Interviewer: What chemical problem does this site pose?

Designer: The target, an L,D-transpeptidase catalytic domain-containing protein from Jeotgalibacillus, presents carboxylates interspersed with lysines and hydrophobic side chains. A binder has to cover the greasy parts without stranding the charges. All structures and outcomes here are computed rather than measured, with each edit's effect inferred from a predicted complex.

Interviewer: The target sequence is: MTLWIDVSVPKRELTLYDASEVIKRYPIAVGKMLTPTPRGNYMIVNKEENPGGPYGDMWMGLSKPHYGIHGTDNPASIGTEASQGCIRMYNEDAVELAYTVPLGTNVYIHN

The starting antibody Fv is: VH: EVQLVESGGDLVKPGGSLKLSCAASGFTFKKYYMSWVRQTPDKRLEWVATIGLGGRLKYYPDTVKGRFTISRDNAKNTLYLQMSSLKSEDTAMYYCTRTEISWKYGPGPFDYWGQGTSVTVSS VL: NIMMTQSPSSLAVSAGEKVTMNCKSSQSLFFNNNQKNSLAWYQQKPGQSPKLLIYWASTRHSGVPDRFTGSGSGTDFTLTISSVQTEDLAVYYCHQFQLLSRSTFGGGTKLEIK

Predicted structure:
Amino acid sequence: MTLWIDVSVPKRELTLYDASEVIKRYPIAVGKMLTPTPRGNYMIVNKEENPGGPYGDMWMGLSKPHYGIHGTDNPASIGTEASQGCIRMYNEDAVELAYTVPLGTNVYIHN
Amino acid sequence: EVQLVESGGDLVKPGGSLKLSCAASGFTFKKYYMSWVRQTPDKRLEWVATIGLGGRLKYYPDTVKGRFTISRDNAKNTLYLQMSSLKSEDTAMYYCTRTEISWKYGPGPFDYWGQGTSVTVSS
Amino acid sequence: NIMMTQSPSSLAVSAGEKVTMNCKSSQSLFFNNNQKNSLAWYQQKPGQSPKLLIYWASTRHSGVPDRFTGSGSGTDFTLTISSVQTEDLAVYYCHQFQLLSRSTFGGGTKLEIK
């Protein structure tokens, strides 16, 4: 089993893969035009349960400093370009993803 | 101590519907994934459904997808299974299970099981 | 789907004897990221619900006696009972739980005590 994460910024969609097989798709919010979500290949390097505030119920830090995949206190923003560059998820989705994928899971963020 | 108590099993005719319940106690219900597993008369075990913490995320095998709906009420510490379009092959003992999960290691096993509730689908 | 095959389907032994039973999966259950095999063993005594014995192939669940040992990796797994007790009369099931959306059981091994 080879889990990895695909993030399509234009679709505002996060997809969990096992090799070439789609396991689950999640709606996300991405960065605003002036604070874009960084494209590239990263990995999950840390996790924090219940970080609170704008991060909601789960934080997953990326190998790019200051960026992460996290929950939200503003679920209405999901599906939009509303963040300062991080990837927002519904809280249940962020918790599930964090419980499914281990540290070191690859994250590919693209146009 | 963890307790899971199923109810709602019955004798139903093919094409019928039935709703199962599972009362949970002895743990923080809303912090755990929950599942249904059934055991057919030939003693085989088959996973039937899994539900995430808030109840939005649901998983089913193809054998029941579109006919069964898992749900939960976190205020009542209760798990549900709504079954419809029932077939004779759905005849089984239905178990409520707590789905072990570790955020360090990913999904885990079914760590606690109820005593089951019996469903018989027969003409 | 991942197929799980258990052997033998049944066996009978005397109390105090060593028992070995096998479980094979159609795909590797090893996950390189966490170095774990997503394989569990359950015990179901007559008239009872299943109970978790072993998970991650070799980790005993709380309260499980030391005579129960899980081993194996990849596609081949073994449950061993080093000195069978009369209360070990049960059906034993293996289970793969690699993902929340993929969960399959073996057909079981029935252990009887002579």
């Amino acid at each position: 089993m080879t889990l990895w994460i695909d993030v399509s910024v234009p679709k505002r969609e996060l997809t969990l893969y096992d090799a070439s097989e789609v396991i689950k798709r999640y709606p996300i919010a991405v960065g605003k035009m002036l604070t874009p979500t960084p494209r590239g290949n990263y990995m999950i390097v840390n996790k924090e349960e219940n970080p609170g505030g704008p991060y909601g119920d789960m934080w997953m830090g990326l190998s790019k400093p200051h960026y992460g995949i996290h929950g939200t206190d503003n679920p209405a923003s999901i599906g939009t370009e509303a963040s300062q560059g991080c990837i927002r998820m519904y809280n249940e989705d962020a918790v599930e993803l964090a419980y499914t994928v281990p540290l070191g899971t690859n994250v590919y963020i693209h146009n | 101590e963890v307790q899971l108590v199923e109810s709602g099993g019955d004798l139903v005719k093919p094409g019928g519907s039935l709703k199962l319940s599972c009362a949970a106690s002895g743990f923080t219900f809303k912090k755990y994934y929950m599942s249904w597993v059934r055991q057919t008369p030939d003693k085989r075990l088959e996973w039937v459904a899994t539900i995430g913490l808030g109840g939005r995320l649901k998983y089913y095998p193809d054998t029941v997808k579109g006919r069964f709906t898992i749900s939960r009420d976190n205020a009542k510490n209760t798990l549900y299974l709504q079954m419809s379009s029932l077939k004779s092959e759905d005849t089984a003992m239905y178990y409520c299970t707590r789905t072990e999960i570790s955020w360090k290691y990913g999904p885990g096993p079914f760590d606690y099981w109820g005593q089951g509730t019996s469903v018989t689908v027969s003409s | 789907n991942i197929m799980m095959t258990q052997s033998p389907s049944s066996l009978a032994v005397s109390a105090g004897e060593k028992v070995t039973m096998n479980c094979k999966s159609s795909q590797s259950l090893f996950f390189n990221n966490n170095q774990k095999n997503s394989l569990a063993w359950y015990q179901q005594k007559p008239g009872q619900s299943p109970k978790l014995l072993i998970y991650w192939a070799s980790t005993r669940h709380s309260g499980v006696p030391d005579r129960f040992t899980g081993s194996g990796s990849g596609t081949d797994f073994t449950l061993t009972i080093s000195s069978v007790q009369t209360e070990d009369l049960a059906v034993y099931y293996c289970h793969q739980f690699q993902l929340l959306s993929r969960s399959t059981f073996g057909g079981g091994t029935k252990l009887e005590i002579k």

Numbering runs sequentially along each chain. Antibody residues carry VH or VL, and the others are the target's.

VH Leu57, in CDR-H2, lies against Tyr26, Glu92 and Glu96, with a backbone hydrogen bond to Glu92. Does asparagine in its place reduce affinity?

Designer: No, it raises predicted affinity greatly. VH Asn57 hydrogen-bonds to Lys24 and Asp93 and rests against Lys24 and Glu96, while VH Tyr33 gains a hydrogen bond to Glu96. An amide probably suits this charged pocket better than a hydrocarbon. This becomes the parent sequence, on which the next edit is made.

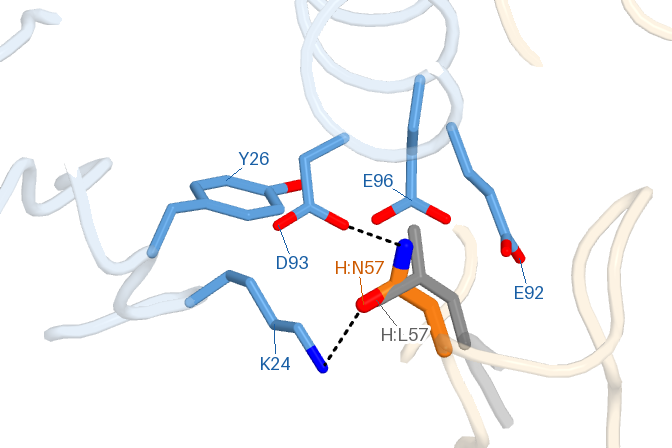
Asparagine (orange) in place of VH Leu57 (gray), with target residues Lys24, Tyr26, Glu92, Asp93 and Glu96 in blue. Here and below, any dashes link polar atoms that lie close in one sampled model; a bond that most other predictions lack is treated as absent in the text.

Interviewer: VL Ser101, in CDR-L3, only grazes Ile23. How would binding shift with tyrosine there?

Designer: The prediction is that it weakens, so the parent stays. The ring also just brushes Ile23, and VL Leu100 loses contact with Glu96. The bulk seems to disturb its neighbor for no return.

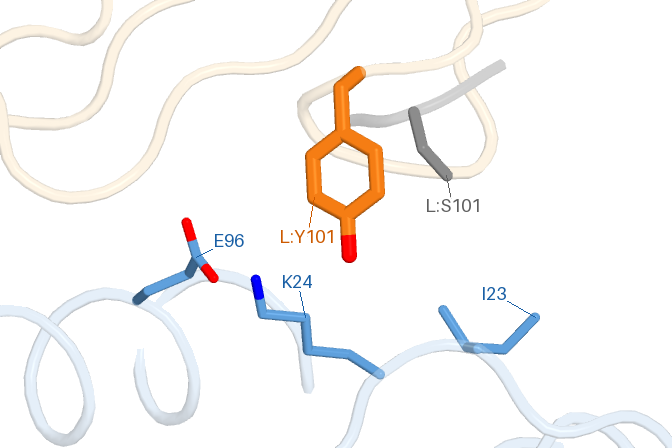
Tyrosine in place of VL Ser101, with Ile23, Lys24 and Glu96, the old binder overlaid on the new pose.

Interviewer: VH Tyr59 leans on Lys24 and Glu96 and hydrogen-bonds to the latter, while VH Ser102 skims Tyr99. Does leucine in place of VH Tyr59, with alanine in place of VH Ser102, compromise binding?

Designer: Yes, severely in the model, and both are dropped. The binder shifts, VH Leu59 meets Tyr99, and VH Ala102 has no steady partner. Hydrogen bonds from VH Tyr33 to Glu96 and from VH Gly54 and Gly55 to Glu92 disappear. Losing the tyrosine hydroxyl may contribute, but the edits aren't separated.

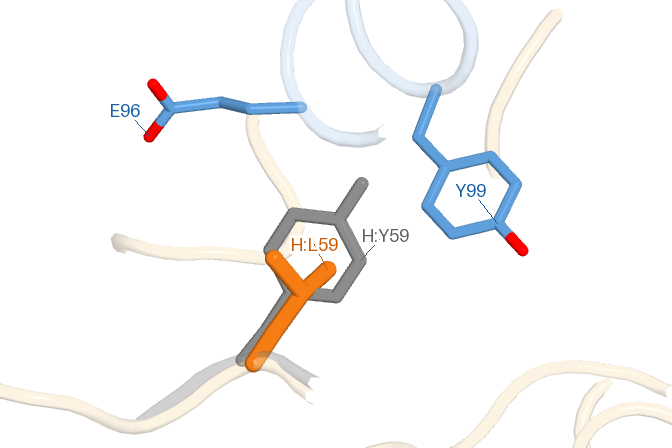
Leucine in place of VH Tyr59, with Glu96 and Tyr99, the old binder overlaid on the new pose.

Interviewer: VH Leu53 has only glancing contact with Glu92 and Val95, and VH Ile101, in CDR-H3, sits against Tyr99. What's the verdict on phenylalanine in place of each?

Designer: Favorable: stronger predicted binding, and both enter the parent sequence. Both rings contact Tyr99, VH Phe101 also reaches Glu96, and VL Arg102 settles against Asp18. Aromatic faces plausibly cover this helix better, though neither edit can take the credit alone.

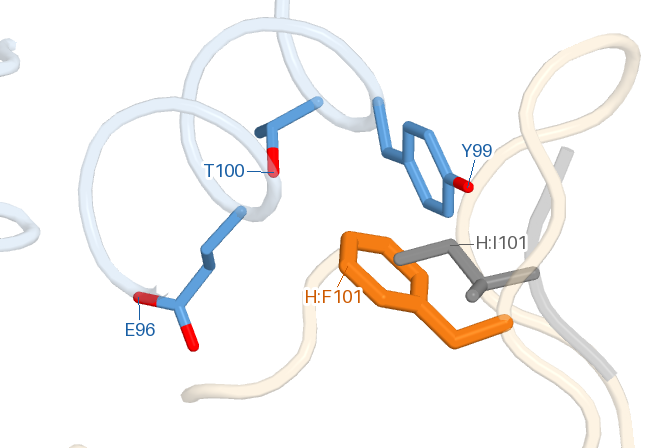
Phenylalanine in place of VH Ile101, with Glu96, Tyr99 and Thr100.

Interviewer: VL Phe31 touches Met1 and Pro102, and VL Leu99 touches Met1 and Ile23. True or false: histidine in place of VL Phe31, with phenylalanine in place of VL Leu99, would boost affinity.

Designer: False; computed affinity falls sharply, and neither is kept. VL His31 holds Met1 but loses Pro102. VL Phe99 adds Asp18, which VL Arg102 stops pressing against. Added polarity on a hydrophobic patch, or crowding near the arginine, could be responsible.

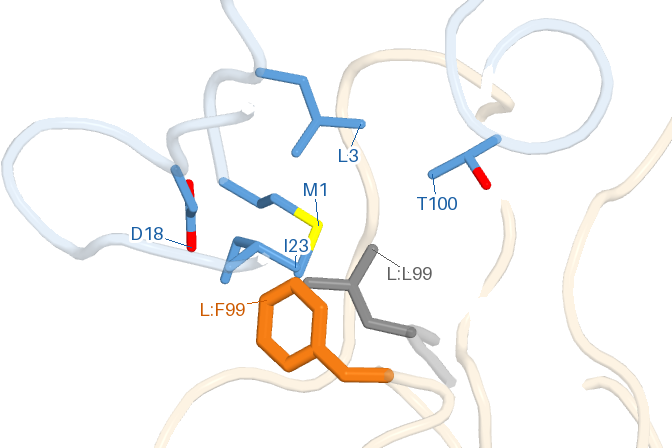
Phenylalanine in place of VL Leu99, with Met1, Leu3, Asp18 and Ile23.

Interviewer: VH Phe101 covers Glu96 and Tyr99. Does asparagine in its place do anything to binding?

Designer: Yes, it weakens predicted binding greatly, so phenylalanine stays. VH Asn101 keeps only Tyr99, and the salt bridge from VL Arg102 to Asp18 breaks, although new hydrogen bonds form elsewhere. A small amide probably cannot replace the ring's broad nonpolar face.

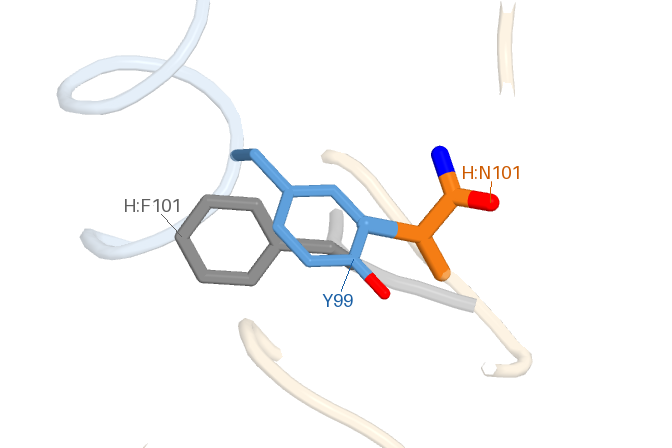
Asparagine in place of VH Phe101, with Tyr99, the old binder overlaid on the new pose.

Interviewer: Back to VH Tyr59, which contacts Lys24 and hydrogen-bonds to Glu96. Does alanine in its place reduce affinity?

Designer: Yes, predicted affinity drops, and the edit is set aside. VH Ala59 makes no lasting contact. VH Tyr33 and VL Leu100 lose their packing against Glu96, and VH Asn57 its packing against Lys24. The tyrosine appears to brace its neighbors too.

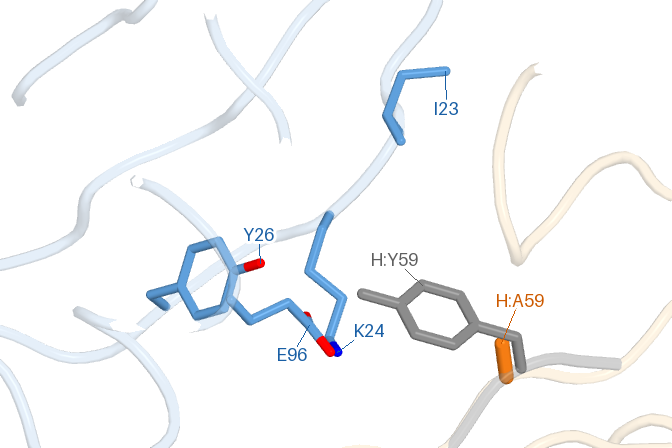
Alanine in place of VH Tyr59, with Ile23, Lys24, Tyr26 and Glu96.

Interviewer: VL Arg102 rests against Asp18 and forms salt bridges with it and Glu21. How would binding shift with leucine there?

Designer: It would be expected to weaken greatly, so arginine stays. VL Leu102 finds no partner, and VH Phe53, Asn57 and Tyr59 lose contacts as well. Leucine lacks the reach and charge for those carboxylates, which likely help seat the whole Fv.

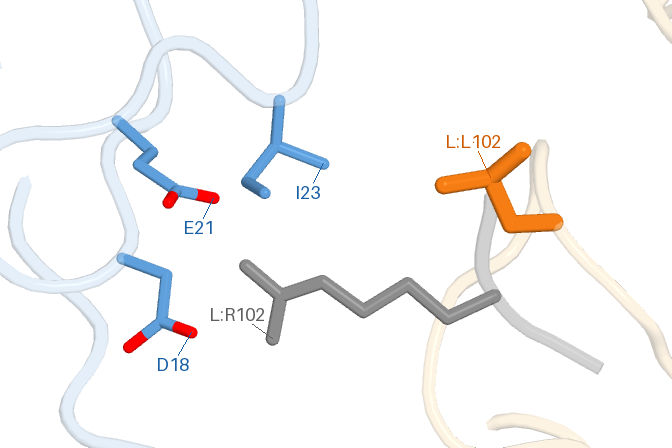
Leucine in place of VL Arg102, with Asp18, Glu21 and Ile23.

Interviewer: VH Arg56 lies along Tyr90, Glu92 and Asp93, with a backbone hydrogen bond to Glu92 and a salt bridge to Asp93. Does leucine in its place compromise binding?

Designer: Yes, the model has it weaker than the parent, which stands. VH Leu56 still meets Tyr90 and Glu92, but both polar links go. Leucine seems to mimic arginine's hydrocarbon stem while leaving Asp93 without that countercharge.

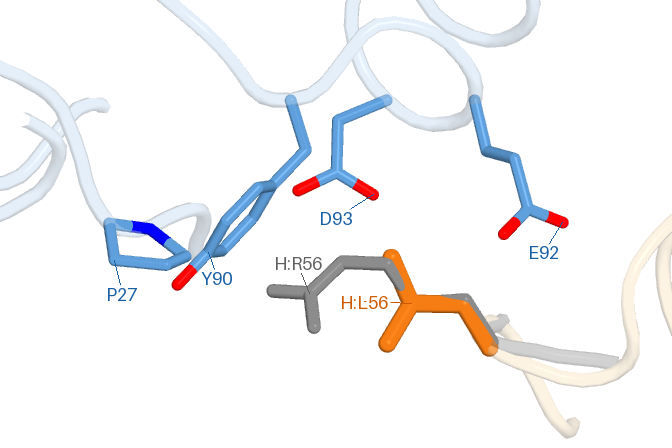
Leucine in place of VH Arg56, with Tyr90, Glu92 and Asp93.

Interviewer: VH Asn57 hydrogen-bonds to Lys24 and Asp93, and VL Arg102 pairs with Asp18 and Glu21. What's the verdict on tyrosine in place of VH Asn57 plus leucine in place of VL Arg102?

Designer: Unfavorable: far weaker predicted binding, and neither is kept. The model finds no reliable docking arrangement, so there are no contacts to read. The leucine was already very costly alone, which leaves the tyrosine's share unknown.

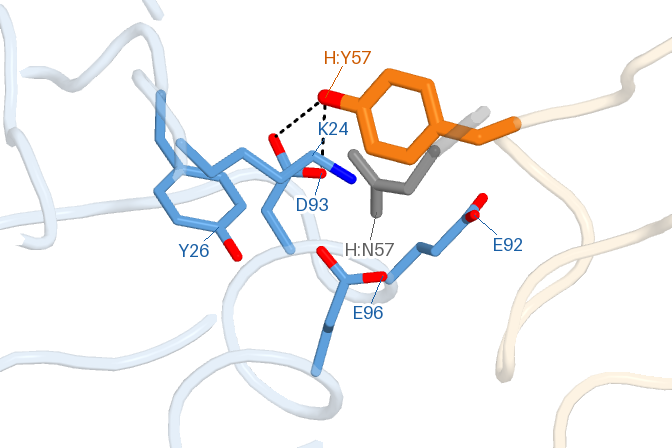
Tyrosine in place of VH Asn57, with Lys24, Tyr26, Glu92, Asp93 and Glu96.

Interviewer: True or false: proline in place of VH Phe101, the ring over Glu96 and Tyr99, would boost affinity.

Designer: False; modelled affinity goes down, and the parent is unchanged. VH Pro101 retains Tyr99 but misses Glu96, and VH Trp103 slips off Met58. Proline offers some nonpolar surface, but probably too little, and it may also constrain the loop.

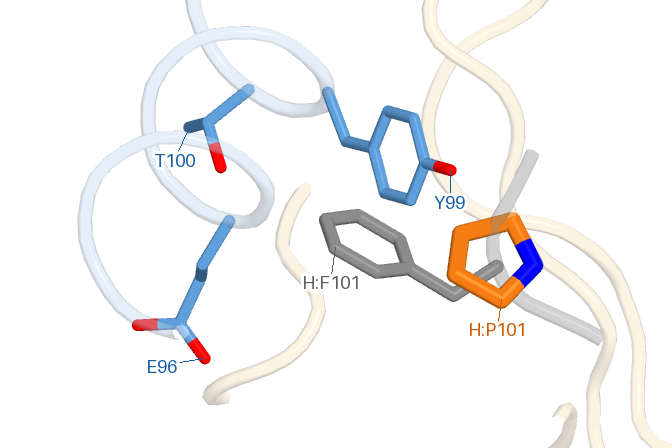
Proline in place of VH Phe101, with Glu96, Tyr99 and Thr100.

Interviewer: VL Leu100 touches Glu96, as does VH Phe101, which also meets Tyr99. Does isoleucine in place of VL Leu100, with asparagine in place of VH Phe101, do anything to binding?

Designer: Yes, predicted binding is much weaker, and both are discarded. Neither new residue holds a contact, and VH Phe53 leaves Tyr99. The asparagine alone brought a large loss, so this says little about isoleucine beyond its failure to compensate.

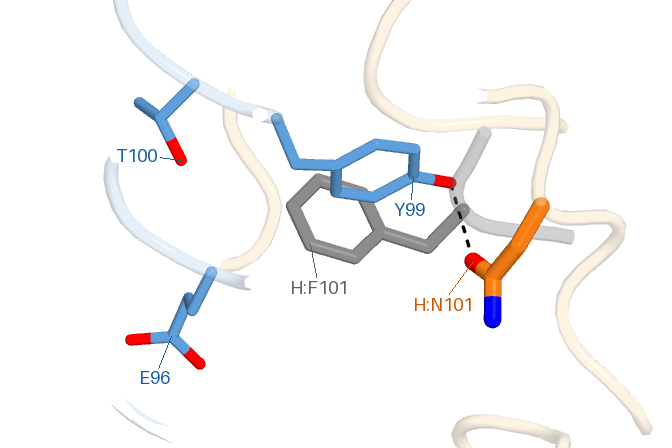
Asparagine in place of VH Phe101, with Glu96, Tyr99 and Thr100.

Interviewer: VH Tyr33, in CDR-H1, sits against Glu96 and hydrogen-bonds to it. Does glutamate in its place reduce affinity?

Designer: Yes, by a wide margin in the prediction, so tyrosine remains. VH Glu33 has no stable contact, the binder moves, and VH Tyr59 and Phe101 lose their packing against Glu96. Trading a hydrogen-bond donor for a like charge probably repels that glutamate.

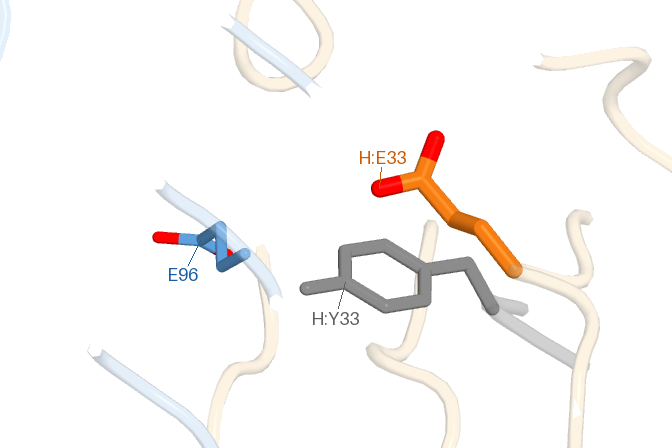
Glutamate in place of VH Tyr33, with Glu96.

Interviewer: How would binding shift with glutamate in place of VH Tyr59, which touches both Lys24 and Glu96?

Designer: It is predicted to weaken greatly, and the parent stands. VH Glu59 engages nothing steadily, the pose changes, and VH Tyr33 lets go of Glu96. Alanine cost less here, suggesting that repulsion from Glu96 compounds the loss of the ring and outweighs any attraction to Lys24.

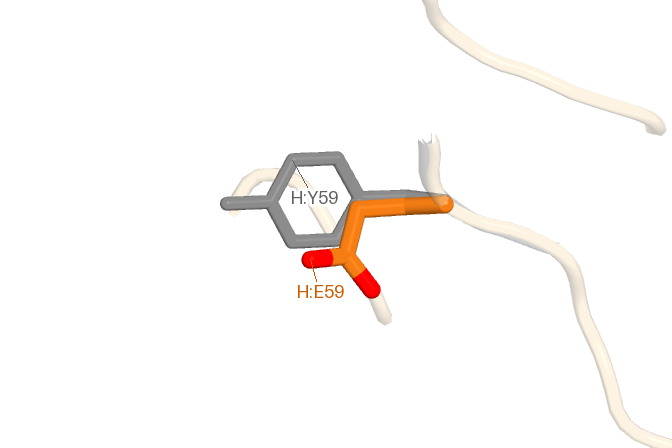
Glutamate in place of VH Tyr59, the old binder overlaid on the new pose, with no target residue close enough to draw.

Interviewer: VH Trp103, in CDR-H3, spreads over Lys47, Glu48, Glu49, Met58 and Tyr99. Does methionine in its place compromise binding?

Designer: No, it's a predicted improvement, and it joins the parent sequence. VH Met103 gives up Glu48, keeps the others and adds Ala98. A flexible chain may fit between Met58 and the helix better than a rigid indole.

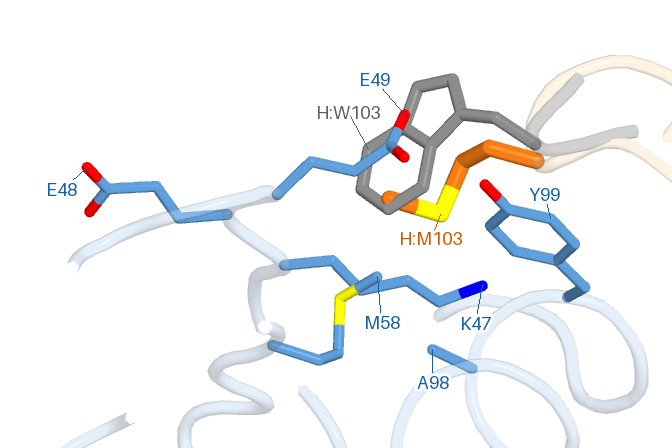
Methionine in place of VH Trp103, with Lys47, Glu48, Glu49, Met58, Ala98 and Tyr99.

Interviewer: VH Phe53 now rests on Val95 and Tyr99, and VL Leu99 on Met1 and Ile23. What's the verdict on arginine in place of VH Phe53 with isoleucine in place of VL Leu99?

Designer: Unfavorable: weaker computed binding, so neither is adopted. VH Arg53 only brushes Glu92, Val95 and Tyr99, while VL Ile99 keeps Ile23 but loses Met1. Both give up hydrophobic contact, so either could explain the decline.

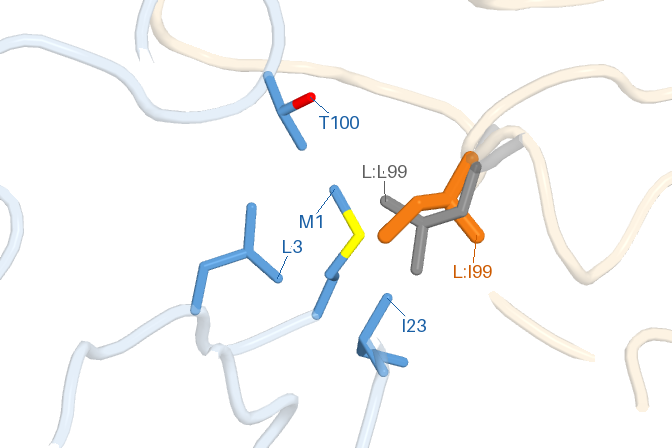
Isoleucine in place of VL Leu99, with Met1, Leu3 and Ile23.

Interviewer: True or false: glycine in place of VH Phe101, which contacts Glu96 and Tyr99, would boost affinity.

Designer: False; predicted affinity drops steeply, and phenylalanine is retained. VH Gly101 makes no steady contact. As with asparagine and proline, the likely cause is lost nonpolar surface, perhaps joined here by a looser loop.

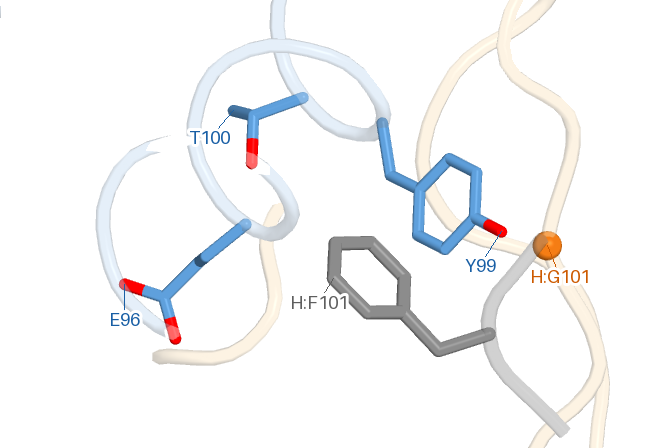
Glycine in place of VH Phe101, with Glu96, Tyr99 and Thr100.

Interviewer: Which design comes out best overall?

Designer: The one with VH Phe53, Asn57, Phe101 and Met103, and VL unchanged. Its interface is confidently modelled, and its predicted binding is far stronger than the starting design's.

Its sequence is: VH: EVQLVESGGDLVKPGGSLKLSCAASGFTFKKYYMSWVRQTPDKRLEWVATIGFGGRNKYYPDTVKGRFTISRDNAKNTLYLQMSSLKSEDTAMYYCTRTEFSMKYGPGPFDYWGQGTSVTVSS VL: NIMMTQSPSSLAVSAGEKVTMNCKSSQSLFFNNNQKNSLAWYQQKPGQSPKLLIYWASTRHSGVPDRFTGSGSGTDFTLTISSVQTEDLAVYYCHQFQLLSRSTFGGGTKLEIK

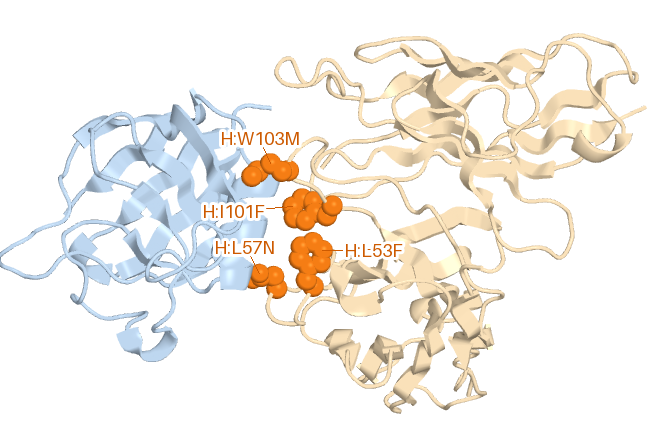
The final complex, target pale blue and binder pale orange, with side chains that differ from the start as orange spheres.

Interviewer: So what does this target want from a binder?

Designer: The predictions favor tyrosines at VH 33 and 59 hydrogen-bonding to Glu96, and asparagine at VH 57 linking Lys24 and Asp93. They favor arginines on either flank, VH 56 for Asp93 and VL 102 for Asp18 and Glu21, with the CDR-H2 backbone bonded to Glu92.

Around Tyr99 they favor a large aromatic at VH 101, probably another at VH 53, and a flexible hydrophobic chain at VH 103. VL Phe31 and Leu99 cover the patch around Met1, though they were only altered in combination with other edits.

They disfavor negative charge facing Glu96, leucine in place of either arginine, small or polar residues at VH 101, and a bulky ring at VL 101.